Designing a minibinder for an alphaproteobacterial monooxygenase

The target is a monooxygenase from Alphaproteobacteria, possibly a single domain of it.

Target sequence: MLGPTCELAVAVARDLVEANHAKFKEADMSQTIAVVTYRLPEGMDRATALQMFRDSIPRYMATEGLLRKNVLYQKGIGGGVYLWESREAAEKAYSDEWKAYMTKKYEHPPRLIFYDSPITMDRQNDSIFDEGAVQHAAE

Starting binder: DDELYEFYAAIRDVLSRLIAEAYDALANSGGRSEQERQDIRNEIAELRLYRLAVWRELSRLRPQPPPD

All structures and binding effects described here come from computational prediction, not from laboratory testing.

Round 1. In the Arg12Asp, Leu15Phe, Arg41Lys variant, the predicted bond with the target is weaker than in the current lead, the starting binder. The variant has no reliable placement. In the lead, Arg12 forms a salt bridge with target Glu64, which aspartate would probably repel. Binder Arg41 hydrogen-bonds to the backbone of target Ala133, while Leu15 only grazes the target.

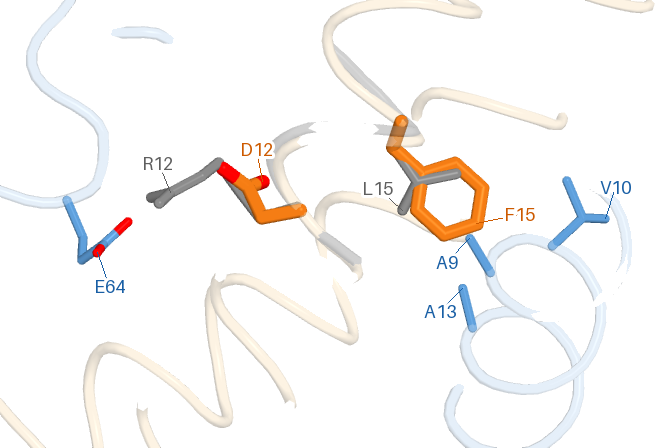
Leu15Phe and Arg12Asp laid onto the earlier pose near target Ala9, Val10, Ala13 and Glu64, with old side chains gray, new ones orange and target residues blue. Each close-up shows one of several predicted models, with close polar atoms joined by dashes; some don't hold up in repeat predictions, and the text doesn't count them.

Round 2. Leu15Val, Arg41Met and Tyr50Trp may render the binder less potent at binding than the current lead. Again the pose is uncertain. Tyr50, on the binder's second helix, lies against target Val10, Ala13, Arg14 and Val17, where tryptophan may fit poorly. Methionine also lacks the hydrogen-bonding group of Arg41.

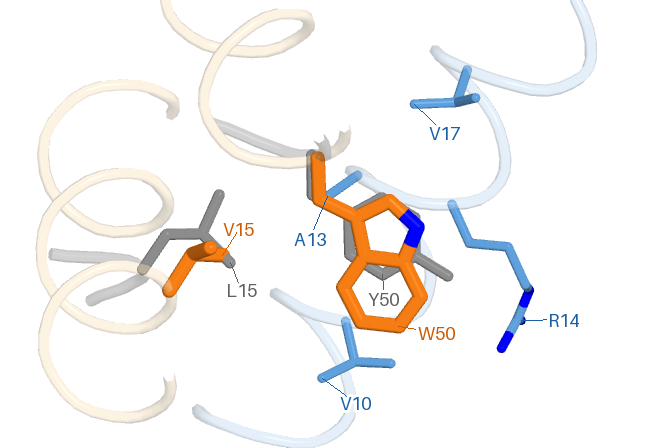
Tyr50Trp and Leu15Val with target Val10, Ala13, Arg14 and Val17.

Round 3. If the binder takes on Asn42Leu, Tyr50Glu and Pro66Asp, its engagement with the target will likely be impaired. No dependable complex emerges. Binder Asn42 has no consistent partner, but the other replacements put charges against largely nonpolar surfaces: the patch beneath Tyr50, and target Trp98 beside the tail's Pro66.

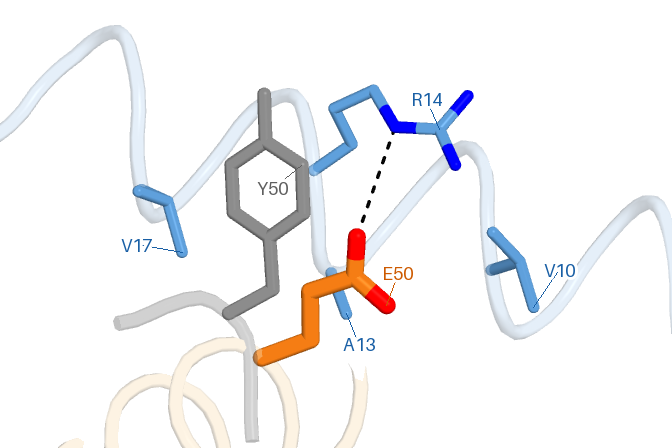
Tyr50Glu with target Val10, Ala13, Arg14 and Val17.

Round 4. Given Leu18Ala, Tyr50Thr and Asp68Leu, the model would expect diminished binding. It cannot place this variant with confidence. Shrinking binder Leu18 and Tyr50 plausibly uncovers part of the target helix carrying Cys6 and Val10, and leucine cannot keep the salt bridge from the terminal Asp68 to target Arg59.

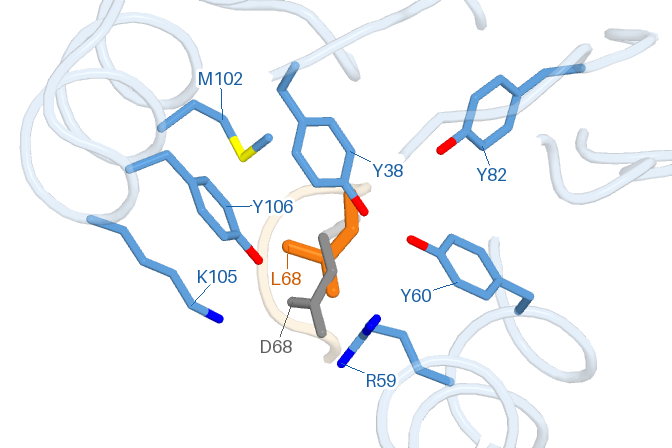
Asp68Leu with target residues including Arg59, Tyr60, Tyr82 and Lys105.

Round 5. In the Pro67Ala variant, the predicted bond with the target is much stronger than in the current lead. The tail proline sits among target Tyr60, Ala93, Tyr94 and Trp98. Alanine leans on target Arg59 instead and keeps the backbone hydrogen bond to Trp98. Binder Pro65 and Asp68 gain backbone hydrogen bonds to target Arg59 and Tyr82, respectively, suggesting that the tail settles better without this rigid ring. The variant becomes the lead.

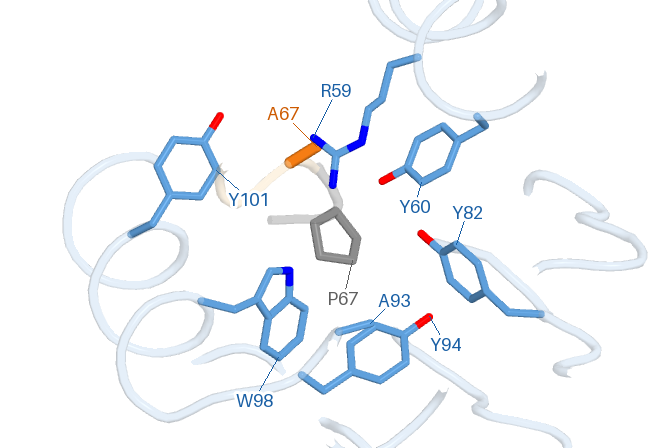
Pro67Ala with target residues including Arg59, Tyr60, Tyr94 and Trp98.

Round 6. Ala10Glu may leave the binder about as potent at binding as the current lead. Alanine here, on the first helix, has no regular partner. Glutamate reaches target Pro4, but this contact seems to add little, and the lead is unchanged.

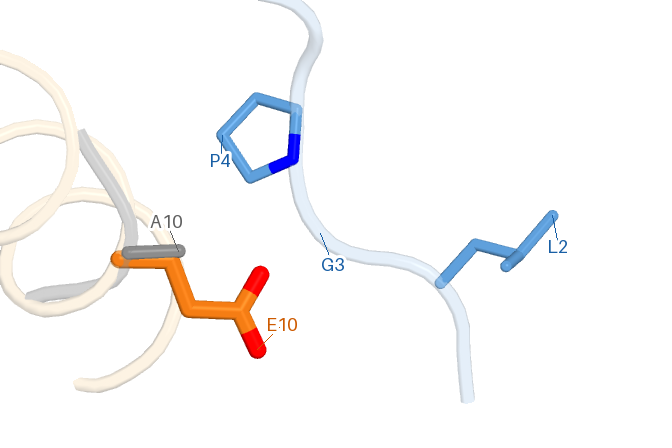
Ala10Glu with target Leu2, Gly3 and Pro4.

Round 7. If the binder takes on Arg12Lys, Leu58Tyr and Asp68Trp, its engagement will likely be severely impaired. Its position on the target is unresolved. In the lead, Asp68 pairs with target Lys105 and hydrogen-bonds to target Tyr101 and Tyr106, a network that bulky, uncharged tryptophan is unlikely to reproduce. The other two replacements both alter contacts with target Glu64 and may share the blame.

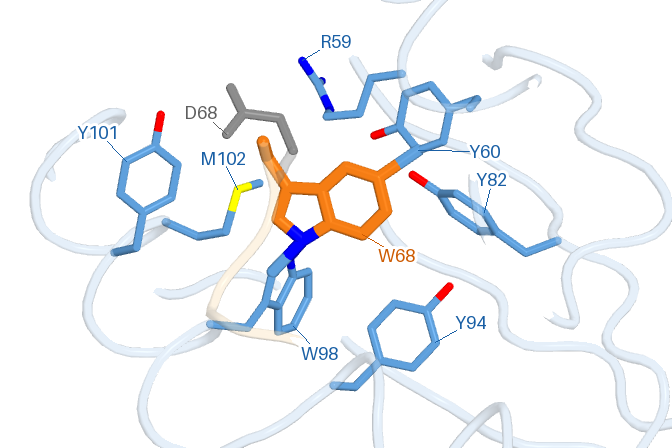
Asp68Trp with target residues including Tyr60, Tyr82, Trp98 and Tyr101.

Round 8. Given Tyr23Ile, Asn42Glu and Gln64Pro, the model would expect greatly diminished binding. It finds no trustworthy arrangement. Binder Gln64 hydrogen-bonds to target Arg59 and Thr63; proline removes its polar side chain and stiffens the tail. Binder Tyr23 touches target Phe129 and Val134, while Asn42 merely brushes target His136.

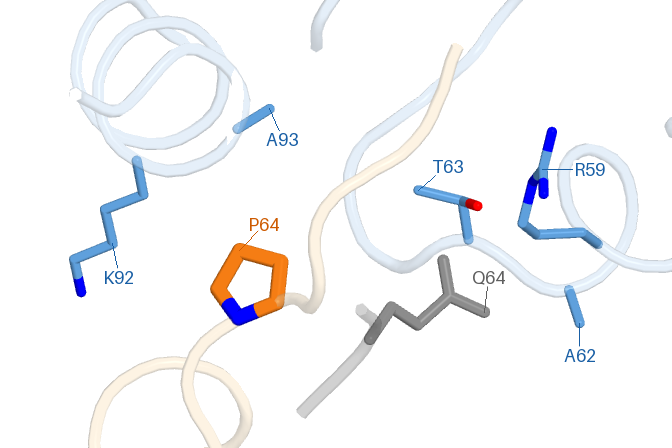
Gln64Pro with target residues including Arg59, Ala62 and Thr63.

Round 9. In the Leu18Trp, Ala53Lys, Glu57Asp variant, the predicted bond is far weaker than in the current lead. No convincing pose is found. Binder Leu18 meets target Leu2 and Cys6, and Ala53 meets target Leu16 and Phe24, so larger residues could crowd either spot. Shortening binder Glu57 may also cost its contact with Leu16.

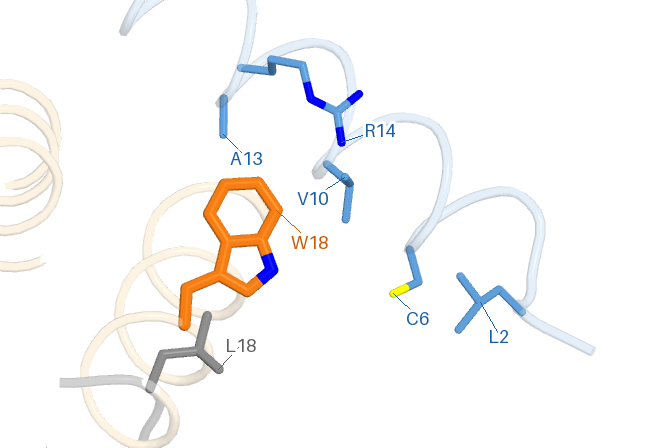
Leu18Trp with target residues including Leu2, Cys6 and Val10.

Round 10. Tyr23Ile, Arg32Met and Leu49Val may render the binder roughly as potent at binding as the current lead, which stays. Binder Ile23 loses target Phe129 but keeps Val134, and Val49 reaches target Val17 and Phe24 as leucine does. Binder position 32 has no lasting contact either way. This tolerance suggests Tyr23Ile is not the main problem in round 8.

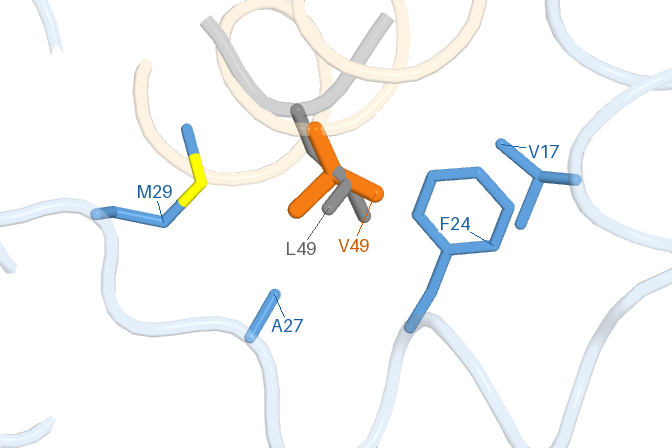
Leu49Val with target Val17, Phe24, Ala27 and Met29.

Round 11. If the binder takes on Ile11Val, Leu52Met and Arg56Tyr, its engagement will likely be greatly enhanced. On the second helix, Tyr56 trades arginine's salt bridge with target Glu88 for a hydrogen bond, retains contacts with target Lys23 and Phe24, and adds Lys92. Binder Met52 keeps target Met29 and exchanges Phe24 for Glu88 and Ala89. Binder Val11 keeps target Ala9 but releases Val12, which binder Tyr8 now touches. Broader coverage around target Glu88 may explain the gain, though no replacement is isolated. All three enter the lead.

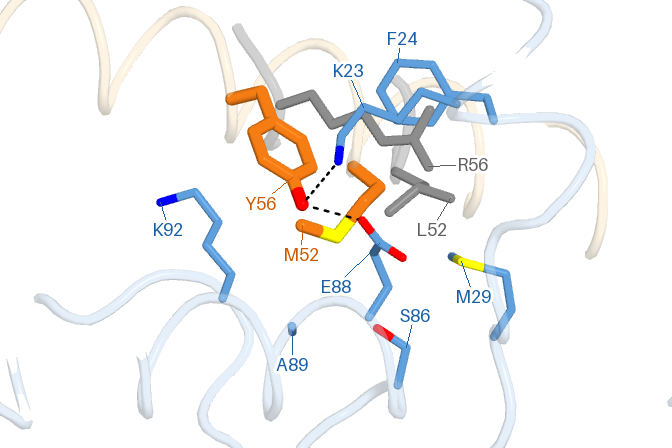
Arg56Tyr and Leu52Met with target residues including Lys23, Phe24, Met29 and Glu88.

Round 12. Given Arg51Gln, Glu57Ala and Asp68Tyr, the model would expect sharply diminished binding. The binding geometry is unclear. Neutral residues cannot sustain the salt bridges from binder Arg51 to target Glu85 and from binder Asp68 to target Lys105, and alanine may fall short of target Leu16.

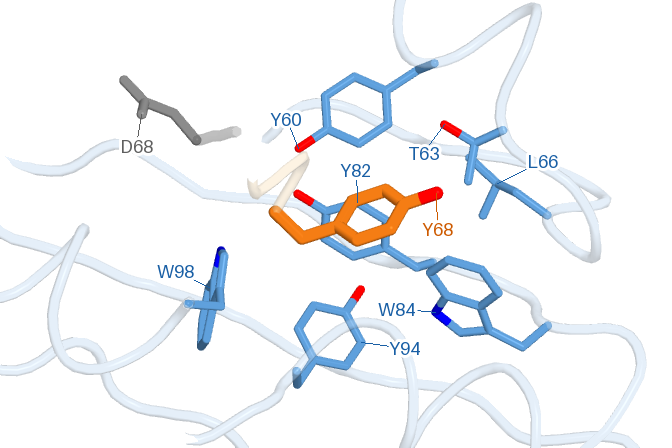
Asp68Tyr laid onto the earlier pose near target residues including Tyr60, Tyr82 and Trp98.

Round 13. In the Ile44Ala variant, the predicted bond is much weaker than in the current lead. Ile44, on the second helix, only skims target Val134, and alanine makes no stable contact, which hardly explains so large a drop. Binder Tyr23 and Leu26 also lose Val134, so isoleucine may brace this part of the binder.

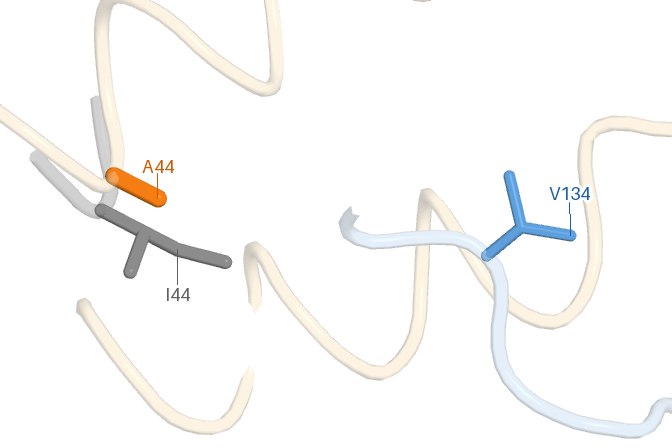
Ile44Ala with target Val134.

Round 14. Tyr8Asn, Gln38His and Tyr56Val may render the binder far less potent at binding than the current lead. Binder Val56 retains only target Phe24, losing the hydrogen bonds to target Lys23 and Glu88. Binder Asn8 scarcely reaches target Val12 and Leu16, and His38 gives up a faint contact with target His136. Either lost tyrosine could matter.

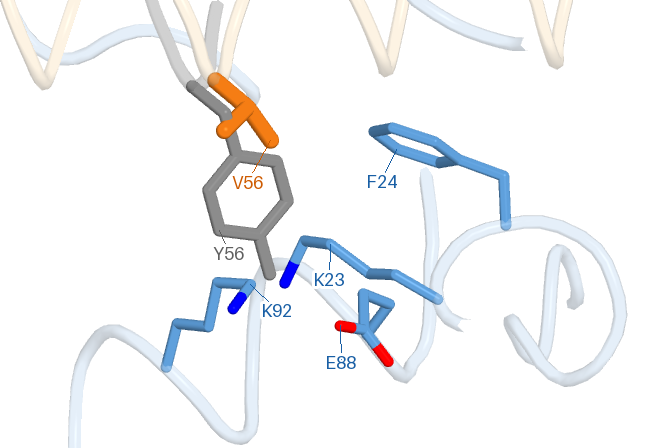
Tyr56Val with target Lys23, Phe24, Glu88 and Lys92.

Round 15. If the binder takes on Ala10Glu, Gln38Asn and Gln64Glu, its engagement will likely be enhanced. In the binder's tail, Glu64 turns a hydrogen bond with target Arg59 into a salt bridge. Binder Asn38 and Asn42 settle against target His136, and binder Glu10 and Phe7 against target Pro4. Ala10Glu alone makes little difference in round 6, so the other two are likelier contributors. All three are carried forward.

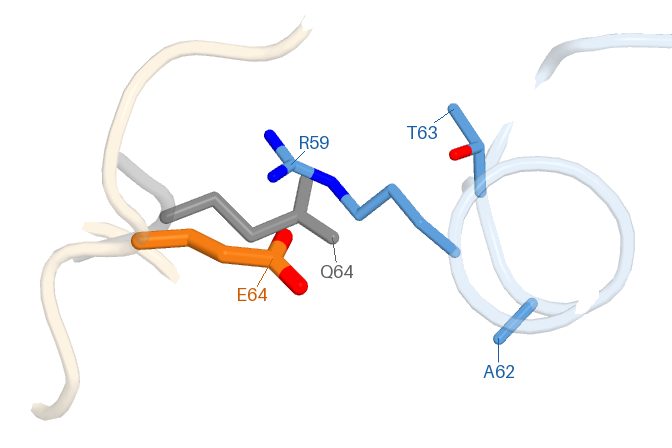
Gln64Glu with target Arg59, Ala62 and Thr63.

Round 16. Given Phe7Leu, Tyr50Met and Tyr56Phe, the model would expect strongly diminished binding. Binder Leu7 loses the ring's contacts with target Pro4, Leu8 and Val12, whereas Met50 keeps tyrosine's partners. Binder Phe56 still touches target Lys23, Phe24 and Lys92, but cannot hydrogen-bond to Lys23 or Glu88. The missing hydroxyl and the smaller residue at position 7 are both plausible causes.

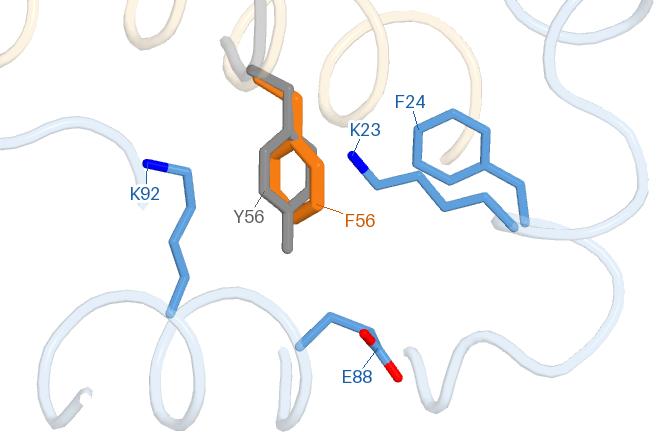
Tyr56Phe with target Lys23, Phe24, Glu88 and Lys92.

Round 17. In the Ala53His variant, the predicted bond is far weaker than in the current lead. Alanine touches target Phe24, and histidine adds target Leu16 and Val17. However, binder Phe7, Tyr8 and Asn38 each lose a contact. A large polar side chain probably displaces the binder from this nonpolar spot, which also fits the lysine in round 9.

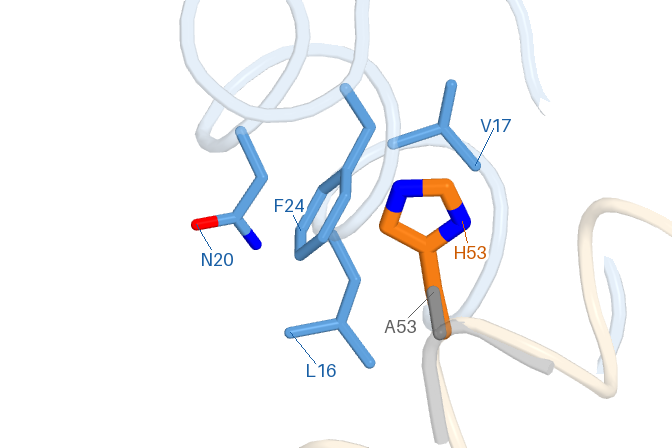
Ala53His with target Leu16, Val17, Asn20 and Phe24.

Round 18. Leu47Phe, Tyr56Val and Ala67Lys may render the binder much less potent at binding than the current lead. Binder Phe47 firms up a light contact with target Val10, but Val56 again keeps only target Phe24, a likely cost. Binder Lys67 preserves alanine's contacts while bringing a positive charge near target Arg59.

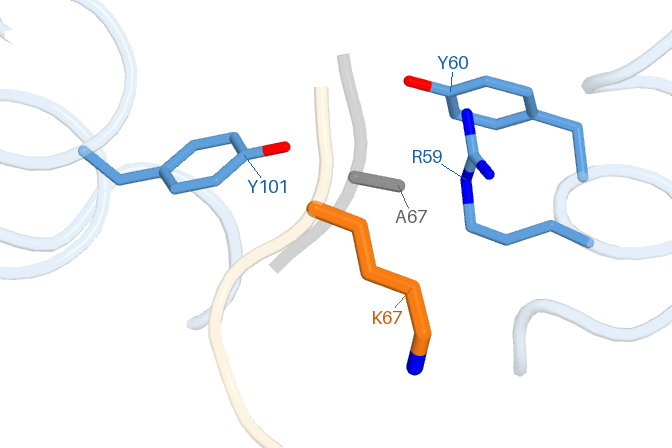
Ala67Lys with target Arg59, Tyr60 and Tyr101.

The best design is the lead from round 15, carrying Ala10Glu, Ile11Val, Gln38Asn, Leu52Met, Arg56Tyr, Gln64Glu and Pro67Ala. It has a confidently modelled interface and far better predicted binding than the start.

Final binder: DDELYEFYAEVRDVLSRLIAEAYDALANSGGRSEQERNDIRNEIAELRLYRMAVWYELSRLRPEPPAD

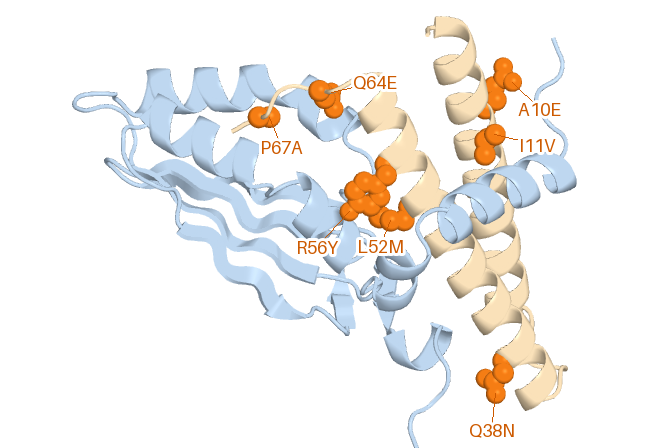
The whole final complex, with the target pale blue, the binder pale orange and side chains that differ from the start as orange spheres.

The predictions favor a binder whose helices cover the target's nonpolar stretch from Pro4 to Phe24 with Phe7, Tyr8, Val11, Val14, Leu18 and Tyr50, with room for leucine or valine at position 49. Binder position 53 should stay small, and Ile44 should remain despite its slight contact. Near target Glu88, they favor methionine at binder position 52 and tyrosine at 56, offering both a ring and a hydroxyl.

The favored design also keeps binder Arg12 facing target Glu64, Arg48 and Arg51 facing target Glu85, and Arg41 at the backbone of target Ala133. Its tail has alanine rather than proline at 67, with acids at 64 and 68 for target Arg59 and Lys105. Variants that put hydrophobic residues at binder position 68, enlarge Ala53, or replace Tyr50 or Tyr56 all fare worse in prediction, although most of that evidence comes from combined replacements.